# Mutations of an antibody Fv against a plasmid stabilization protein

A helix-borne phenylalanine is the most distinctive residue of this site on a bacterial plasmid stabilization protein, where helices adjoin an N-terminal strand. All structures and binding effects described here were computed, and none has been tested experimentally.

Target sequence: MYEILLERQAEKDLKRLPPVIFARIISHLKGLAENPKPVGCRKIVGAEYDWRIRVGDYRIIYELDDKLHTVKVWRIKHRREAYR

Starting antibody Fv: VH: QVQLVESGGGSVQPGRSLRLSCEASGFNFEFSILHWVRQPPGKGLEWVSSILIFEAFTAYADSVKGRFTISRDNARNSLYLQMNSLRLEDTAFYYCAKGLGDRLSLYTGLAYWGQGTLVTVSS VL: QSVLTQPPSASGTPGQRVTISCSGSSSNIGRAFVYWYQQLPGTAPKLLIYRNNERPSGVPDRFSGSRSGTSASLAISGLRSEDEADYYCAAWDSSDFLRLVFGTGTKVTVL

Modelled complex:
Amino acid sequence: MYEILLERQAEKDLKRLPPVIFARIISHLKGLAENPKPVGCRKIVGAEYDWRIRVGDYRIIYELDDKLHTVKVWRIKHRREAYR
Amino acid sequence: QVQLVESGGGSVQPGRSLRLSCEASGFNFEFSILHWVRQPPGKGLEWVSSILIFEAFTAYADSVKGRFTISRDNARNSLYLQMNSLRLEDTAFYYCAKGLGDRLSLYTGLAYWGQGTLVTVSS
Amino acid sequence: QSVLTQPPSASGTPGQRVTISCSGSSSNIGRAFVYWYQQLPGTAPKLLIYRNNERPSGVPDRFSGSRSGTSASLAISGLRSEDEADYYCAAWDSSDFLRLVFGTGTKVTVL
């Protein structure tokens, strides 16, 4: 089981989530702790070590640190925020 | 420097209630996961409850579920444990604790502990 | 309620190596990191080992941890009188959200 660490911006993203979405995100973070490369994860093109998973209209963007067995979450953002 | 200071312990009869408080400083309380751990005198550690950054996301040991309520007041940097329907087996030192590091983290070790407050349940 | 099983006591003379076992299940030690806590008499627990075998700053390298299958072990090499304390293993348990399980505790005595 990996430790899940939220970086500063991901903490702020999490605070802004509606409660139902927050609960789903927390459930997926628990899943990443058990398997950091779940079915449906994708490596982000142009970022050597960044991954994403989809949670409805939201994306969890994370870095996998195999040496420390840590998932570092960078962002939890709505897909539409990428078009702003 | 992280500080956690428990208070509110005391002696009560079975079936009564107590509320424990934990005053916190030296870290970003709002974005911290916080825990209560108890230890009966002369016995081992037992996890009691945890609370995420929102009060709706709590966890409890089976032995206290339905009787104890963990809560937090981010404006006062305070963690609480409301203990109802107290039983003899709830007699213990109660510690509040915080995980390792300055960031919100799941499934980490408990690096910071208070001094504990004693709850005695006896008739 | 789940609990991790430890021997109630262990002892050694100064300079010896003492080991403490910790037995759990596939829902905790079998899939989660093991943490170790040292509790000196009259004090709160102190995080001694995290992530199975890593030491926080200030913990001497004579303390080491390991994990295999559903069991873990803490080793104290070069035993010193200041190591006389209670030791607890702990692990997060996957059977429920944010469930933490402690070991039964081991009193280490320095003879």

Binder residues are marked HC (heavy chain) or LC (light chain) and numbered sequentially along each chain; unmarked residues belong to the target. Each design was compared with the baseline, the best design up to that point.

## HC E55R/G101S

Neither HC E55 in CDR-H2 nor HC G101 in CDR-H3 held a steady target contact. Mutating both rendered the binder more potent in prediction, and this became the baseline. HC R55 still had no steady partner, HC S101 only grazed L5, and LC R31 lost its salt bridge with E34, so the contacts did not explain the gain.

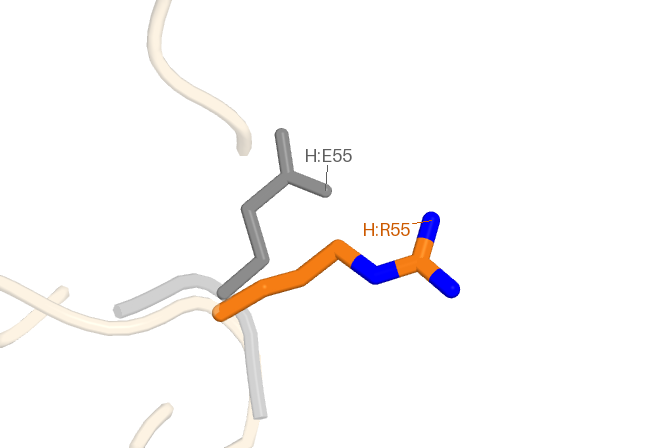
HC E55R, with no target residue near enough to draw; close-ups show old side chains in gray, new ones in orange and target residues in blue. Here and below, any dashes link polar atoms that lie close in one sampled model; the discussion ignores those that don't recur across predictions.

## HC R103Q, LC A32Y/F33T

HC R103 lay against L5, E7 and the like-charged R8, forming a salt bridge with E7. In CDR-L1, LC A32 touched M1, and LC F33 touched E3 and H69. With these mutations, predicted binding went down. HC Q103 hydrogen-bonded to E7 and LC Y32 to E34, while LC T33 only brushed M1. The new bonds perhaps could not repay the lost salt bridge and packing.

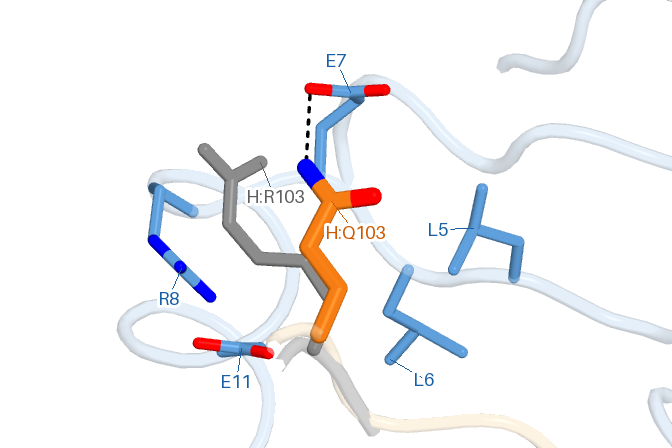
HC R103Q with target L5, E7, R8 and E11.

## HC L104N/Y107F/T108N

In CDR-H3, HC L104 paired backbones with L6 and contacted E11, HC Y107 rested on M1, K30 and A33, and HC T108 hydrogen-bonded to E3. Carrying these mutations, the binder was severely impaired in predicted binding. No reliable pose emerged, although a polar asparagine plausibly suited the surface of L6 less well than leucine.

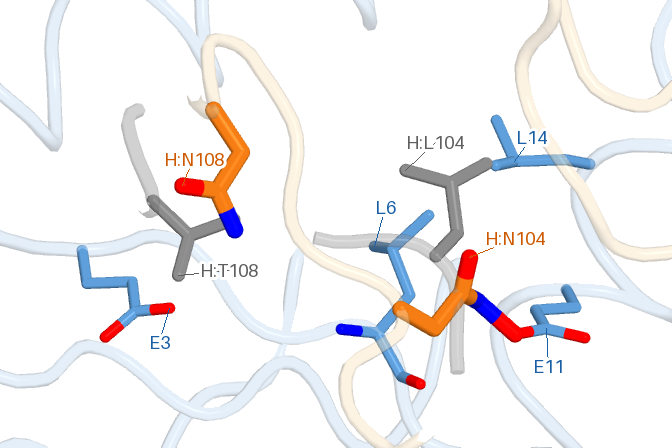
HC L104N/T108N with target E3, L6, E11 and L14.

## HC L104Y/Y107F

HC L104 packed against L6 and E11, and HC Y107 against M1, K30 and A33. The model suggested that this pair greatly loosened binding, again without a trustworthy pose. Tyrosine may have been too bulky beside L6, but this design and the previous one both removed the HC Y107 hydroxyl, so the cause remained unresolved.

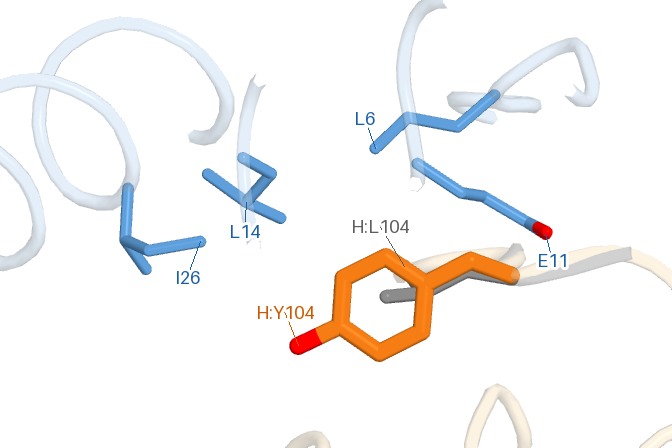
HC L104Y with target L6, E11, L14 and I26.

## HC F54L/F57L/S105A

In CDR-H2, HC F54 contacted F22, and HC F57 contacted F22, A23 and I26; HC S105 skimmed I4 and L5. Introducing the three mutations gave much tighter predicted binding and a new baseline. HC L54 settled against L14 and K15, HC L57 against I26, and HC A105 against L5, while LC S94 gained a backbone hydrogen bond to K30. Compact nonpolar side chains may have fitted these hydrophobic surfaces better, though no single mutation could be credited.

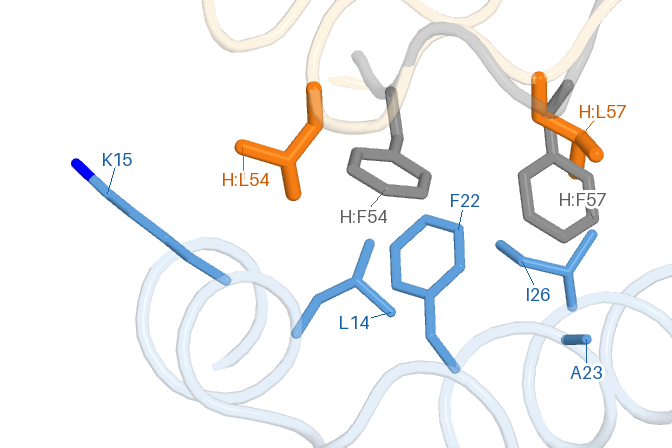
HC F54L/F57L with target L14, K15, F22, A23 and I26.

## HC E30D/T108S

HC E30 in CDR-H1 formed a salt bridge with K15, and HC T108 packed against E3. Predicted affinity registered a fall, and the baseline stood. HC D30 scarcely reached K15, suggesting that aspartate was too short. HC S108 hydrogen-bonded to E3, but LC F33 and LC Y35 lost their contacts with it.

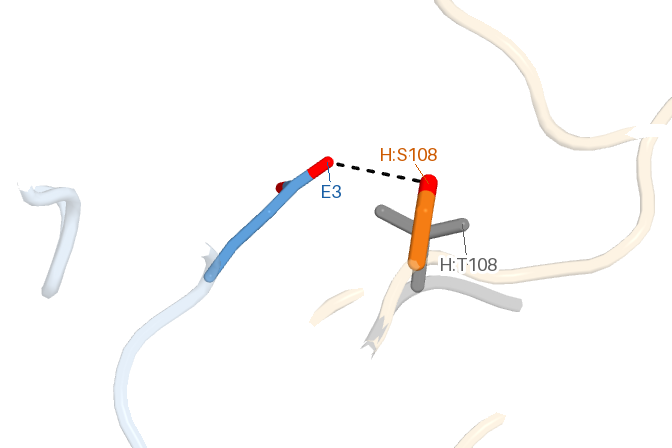
HC T108S with target E3.

## HC L54R/S101R, LC Y35M

HC L54 lay on L14 and K15, HC S101 grazed L5, and LC Y35 hydrogen-bonded to E3. The mutations rendered the binder less potent in prediction. HC R101 formed a salt bridge with E3, while LC M35 had no steady contact. HC R54 left L14 for F22 and took over backbone hydrogen bonds to K15 and L17 that HC R55 had by then acquired, so it probably duplicated its neighbor at the expense of hydrophobic packing.

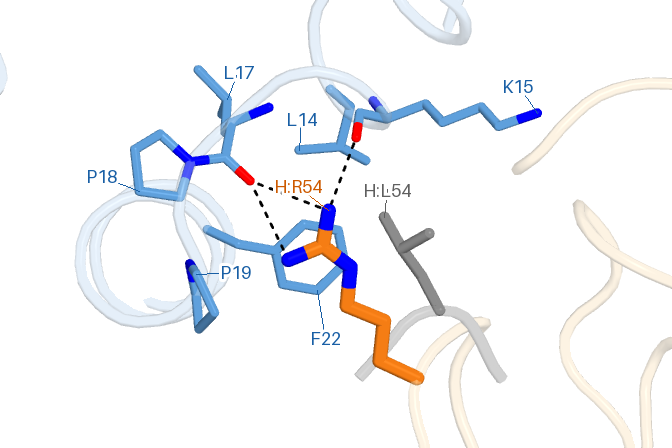
HC L54R with target L14, K15, L17 and F22, the old binder overlaid on the new pose.

## LC A32S/W92H

LC A32 packed against M1, which LC W92 in CDR-L3 touched only lightly. With both mutated, predicted binding went up, and the design became the baseline. LC S32 merely brushed M1 and LC H92 had no steady contact. The benefit may have been indirect: LC F33 gained M1, and the bonds from HC T108 to E3 and LC R31 to E34 returned, although HC L52 and HC L57 lost their helix packing.

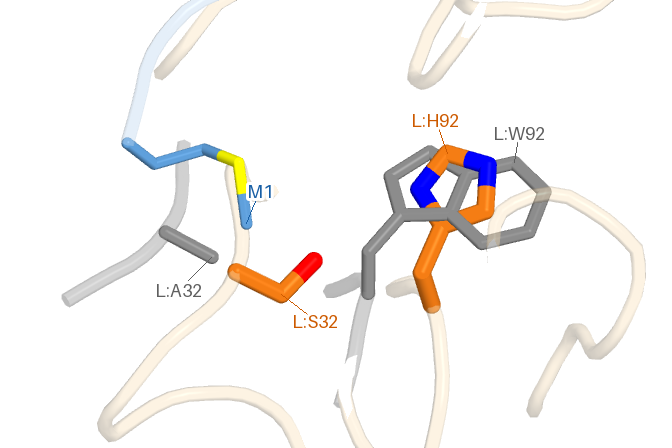
LC A32S/W92H with target M1.

## LC F33Y/S95T/F97L

LC F33 spanned M1, Y2, E3 and H69. In CDR-L3, LC S95 hydrogen-bonded to E34, and LC F97 covered I26 and K30. The binder carrying these mutations was impaired in modeled binding. LC Y33 kept only E3, LC T95 lost the hydrogen bond, and LC L97 kept only K30. Though conservative, each substitution gave up contacts, and the losses may have added up.

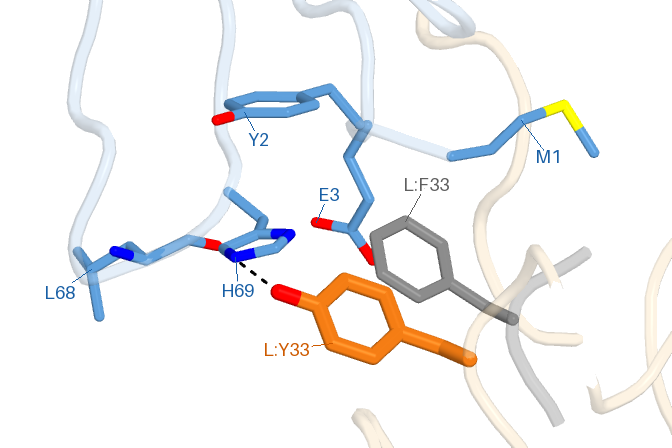
LC F33Y with target M1, Y2, E3, L68 and H69.

## HC S101L/R103M, LC F97D

HC S101 grazed L5, HC R103 lay along E7 and R8, and LC F97 rested on I26 and K30. The modeled complex indicated much looser binding. HC L101 and HC M103 both packed against L5, and LC D97 formed a salt bridge with K30. These gains apparently did not offset leaving E7 and R8 and replacing the ring beside hydrophobic I26 with a charge.

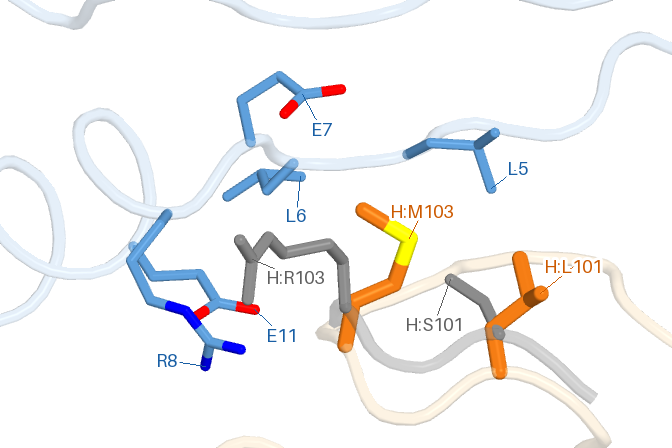
HC S101L/R103M with target L5, E7, R8 and E11.

## HC L54D, LC S32I

HC L54 now sat among L14, K15 and F22, while LC S32 brushed M1. Introducing the pair gave far weaker predicted binding. LC I32 packed against M1, but HC D54 made no steady contact, and HC R55 left F22. A carboxylate was probably ill suited to this largely nonpolar patch, despite the nearby lysine.

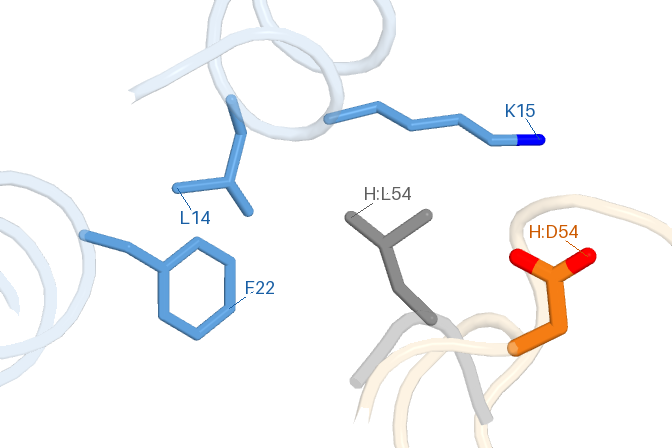
HC L54D with target L14, K15 and F22.

## LC S95W/D96E

LC S95 hydrogen-bonded to E34, and LC D96 lightly touched K30. Computed affinity registered a steep drop. Neither new residue held a steady contact, and LC F97 lost K30. The larger side chains may have disturbed the seating of CDR-L3 against the helix.

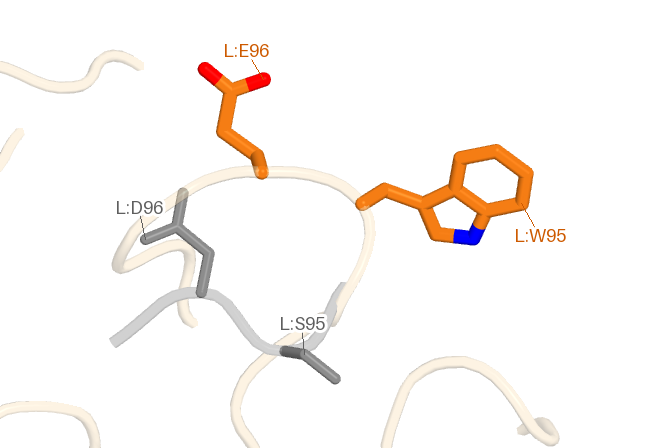
LC S95W/D96E, with the old binder overlaid on the new pose and no target residue near enough to draw.

## LC F33N/R51Y

LC F33 covered M1, Y2, E3 and H69. In CDR-L2, LC R51 formed a salt bridge with E3, bonded to the L68 backbone and touched T70. The mutations left the binder about equally potent in prediction, and the baseline was retained. LC N33 only skimmed M1 and E3, and LC Y51 packed against L68. The contacts did not explain this tolerance, unless the new packing compensated for the losses.

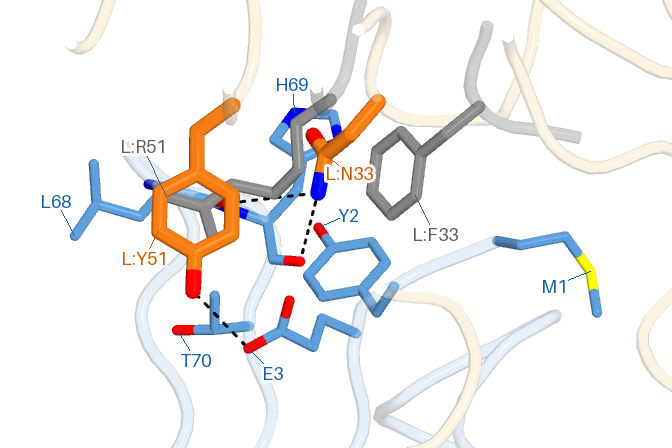
LC F33N/R51Y with target M1, E3, L68, H69 and T70.

## HC F31P/A105G, LC F33L

HC F31 lay on E11 and K15, HC A105 grazed E3, I4 and L5, and LC F33 reached M1, Y2, E3 and H69. With these mutations applied, predicted binding went down. HC P31 kept only E11, HC G105 skimmed I4 and L5, and LC L33 kept M1 and E3. Lost packing on K15, or added flexibility in CDR-H3, may have contributed.

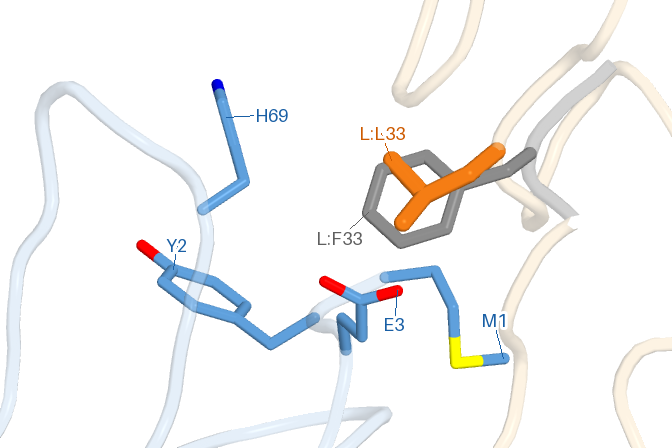
LC F33L with target M1, Y2, E3 and H69.

## HC R55M/Y107E, LC F33L

HC R55 bonded to the K15 and L17 backbones and touched F22, HC Y107 rested on M1, K30 and A33, and LC F33 spanned M1, Y2, E3 and H69. Carrying these mutations, the binder was greatly impaired in predicted binding. HC M55 kept F22 but lost the hydrogen bonds, HC E107 only grazed the like-charged E3, and LC L33 kept M1 and E3. HC E30 and HC F31 also lost packing on K15, suggesting a wider loosening.

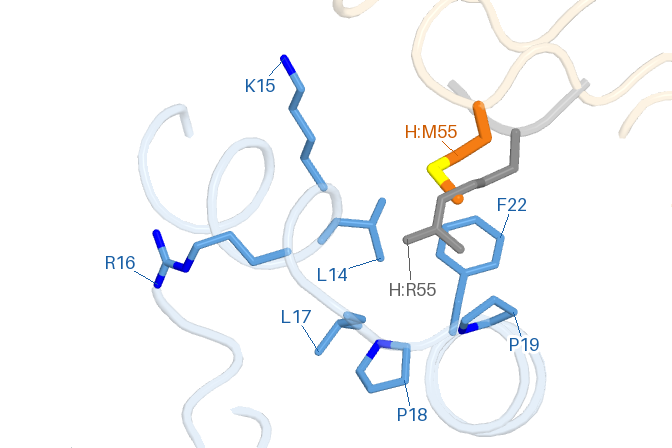
HC R55M with target K15, L17 and F22.

## The final design and what the target favors

The best design combined HC F54L/E55R/F57L/G101S/S105A with LC A32S/W92H. Its interface was confidently modeled, and it was predicted to bind far better than the starting Fv.

Final sequence: VH: QVQLVESGGGSVQPGRSLRLSCEASGFNFEFSILHWVRQPPGKGLEWVSSILILRALTAYADSVKGRFTISRDNARNSLYLQMNSLRLEDTAFYYCAKGLSDRLALYTGLAYWGQGTLVTVSS VL: QSVLTQPPSASGTPGQRVTISCSGSSSNIGRSFVYWYQQLPGTAPKLLIYRNNERPSGVPDRFSGSRSGTSASLAISGLRSEDEADYYCAAHDSSDFLRLVFGTGTKVTVL

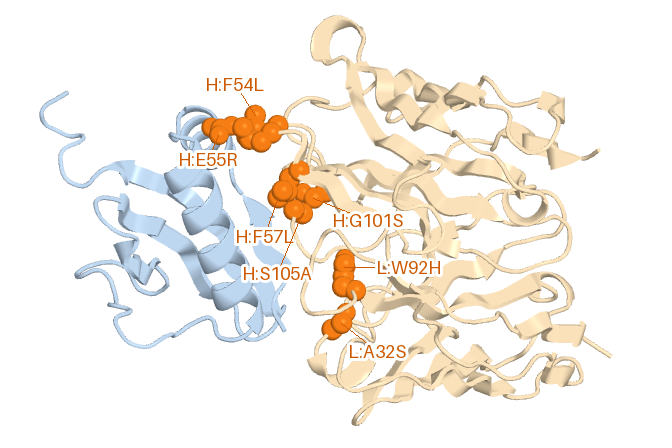
The final complex, with the target pale blue, the binder pale orange and mutated side chains as orange spheres.

Because mutations came in groups, individual preferences remained inferences. The predictions favored a CDR-H3 in which HC L104 and HC L106 paired backbones with L6 and I4, flanked by arginine at HC 103 and tyrosine at HC 107. On the helices, they favored leucine at HC 54 against L14 and F22, arginine at HC 55 for backbone hydrogen bonds, and glutamate and phenylalanine at HC 30 and HC 31 around K15. The light chain did best with a small hydrogen-bonding serine at LC 95 near E34 and phenylalanine at LC 97 over I26, whereas LC 33 and LC 51 tolerated one joint replacement.

The predictions disfavored designs that placed charge at HC 54 or LC 97, shortened HC E30, enlarged LC S95 and LC D96, or replaced HC L104 or HC Y107. New salt bridges did not rescue designs that gave up hydrophobic packing.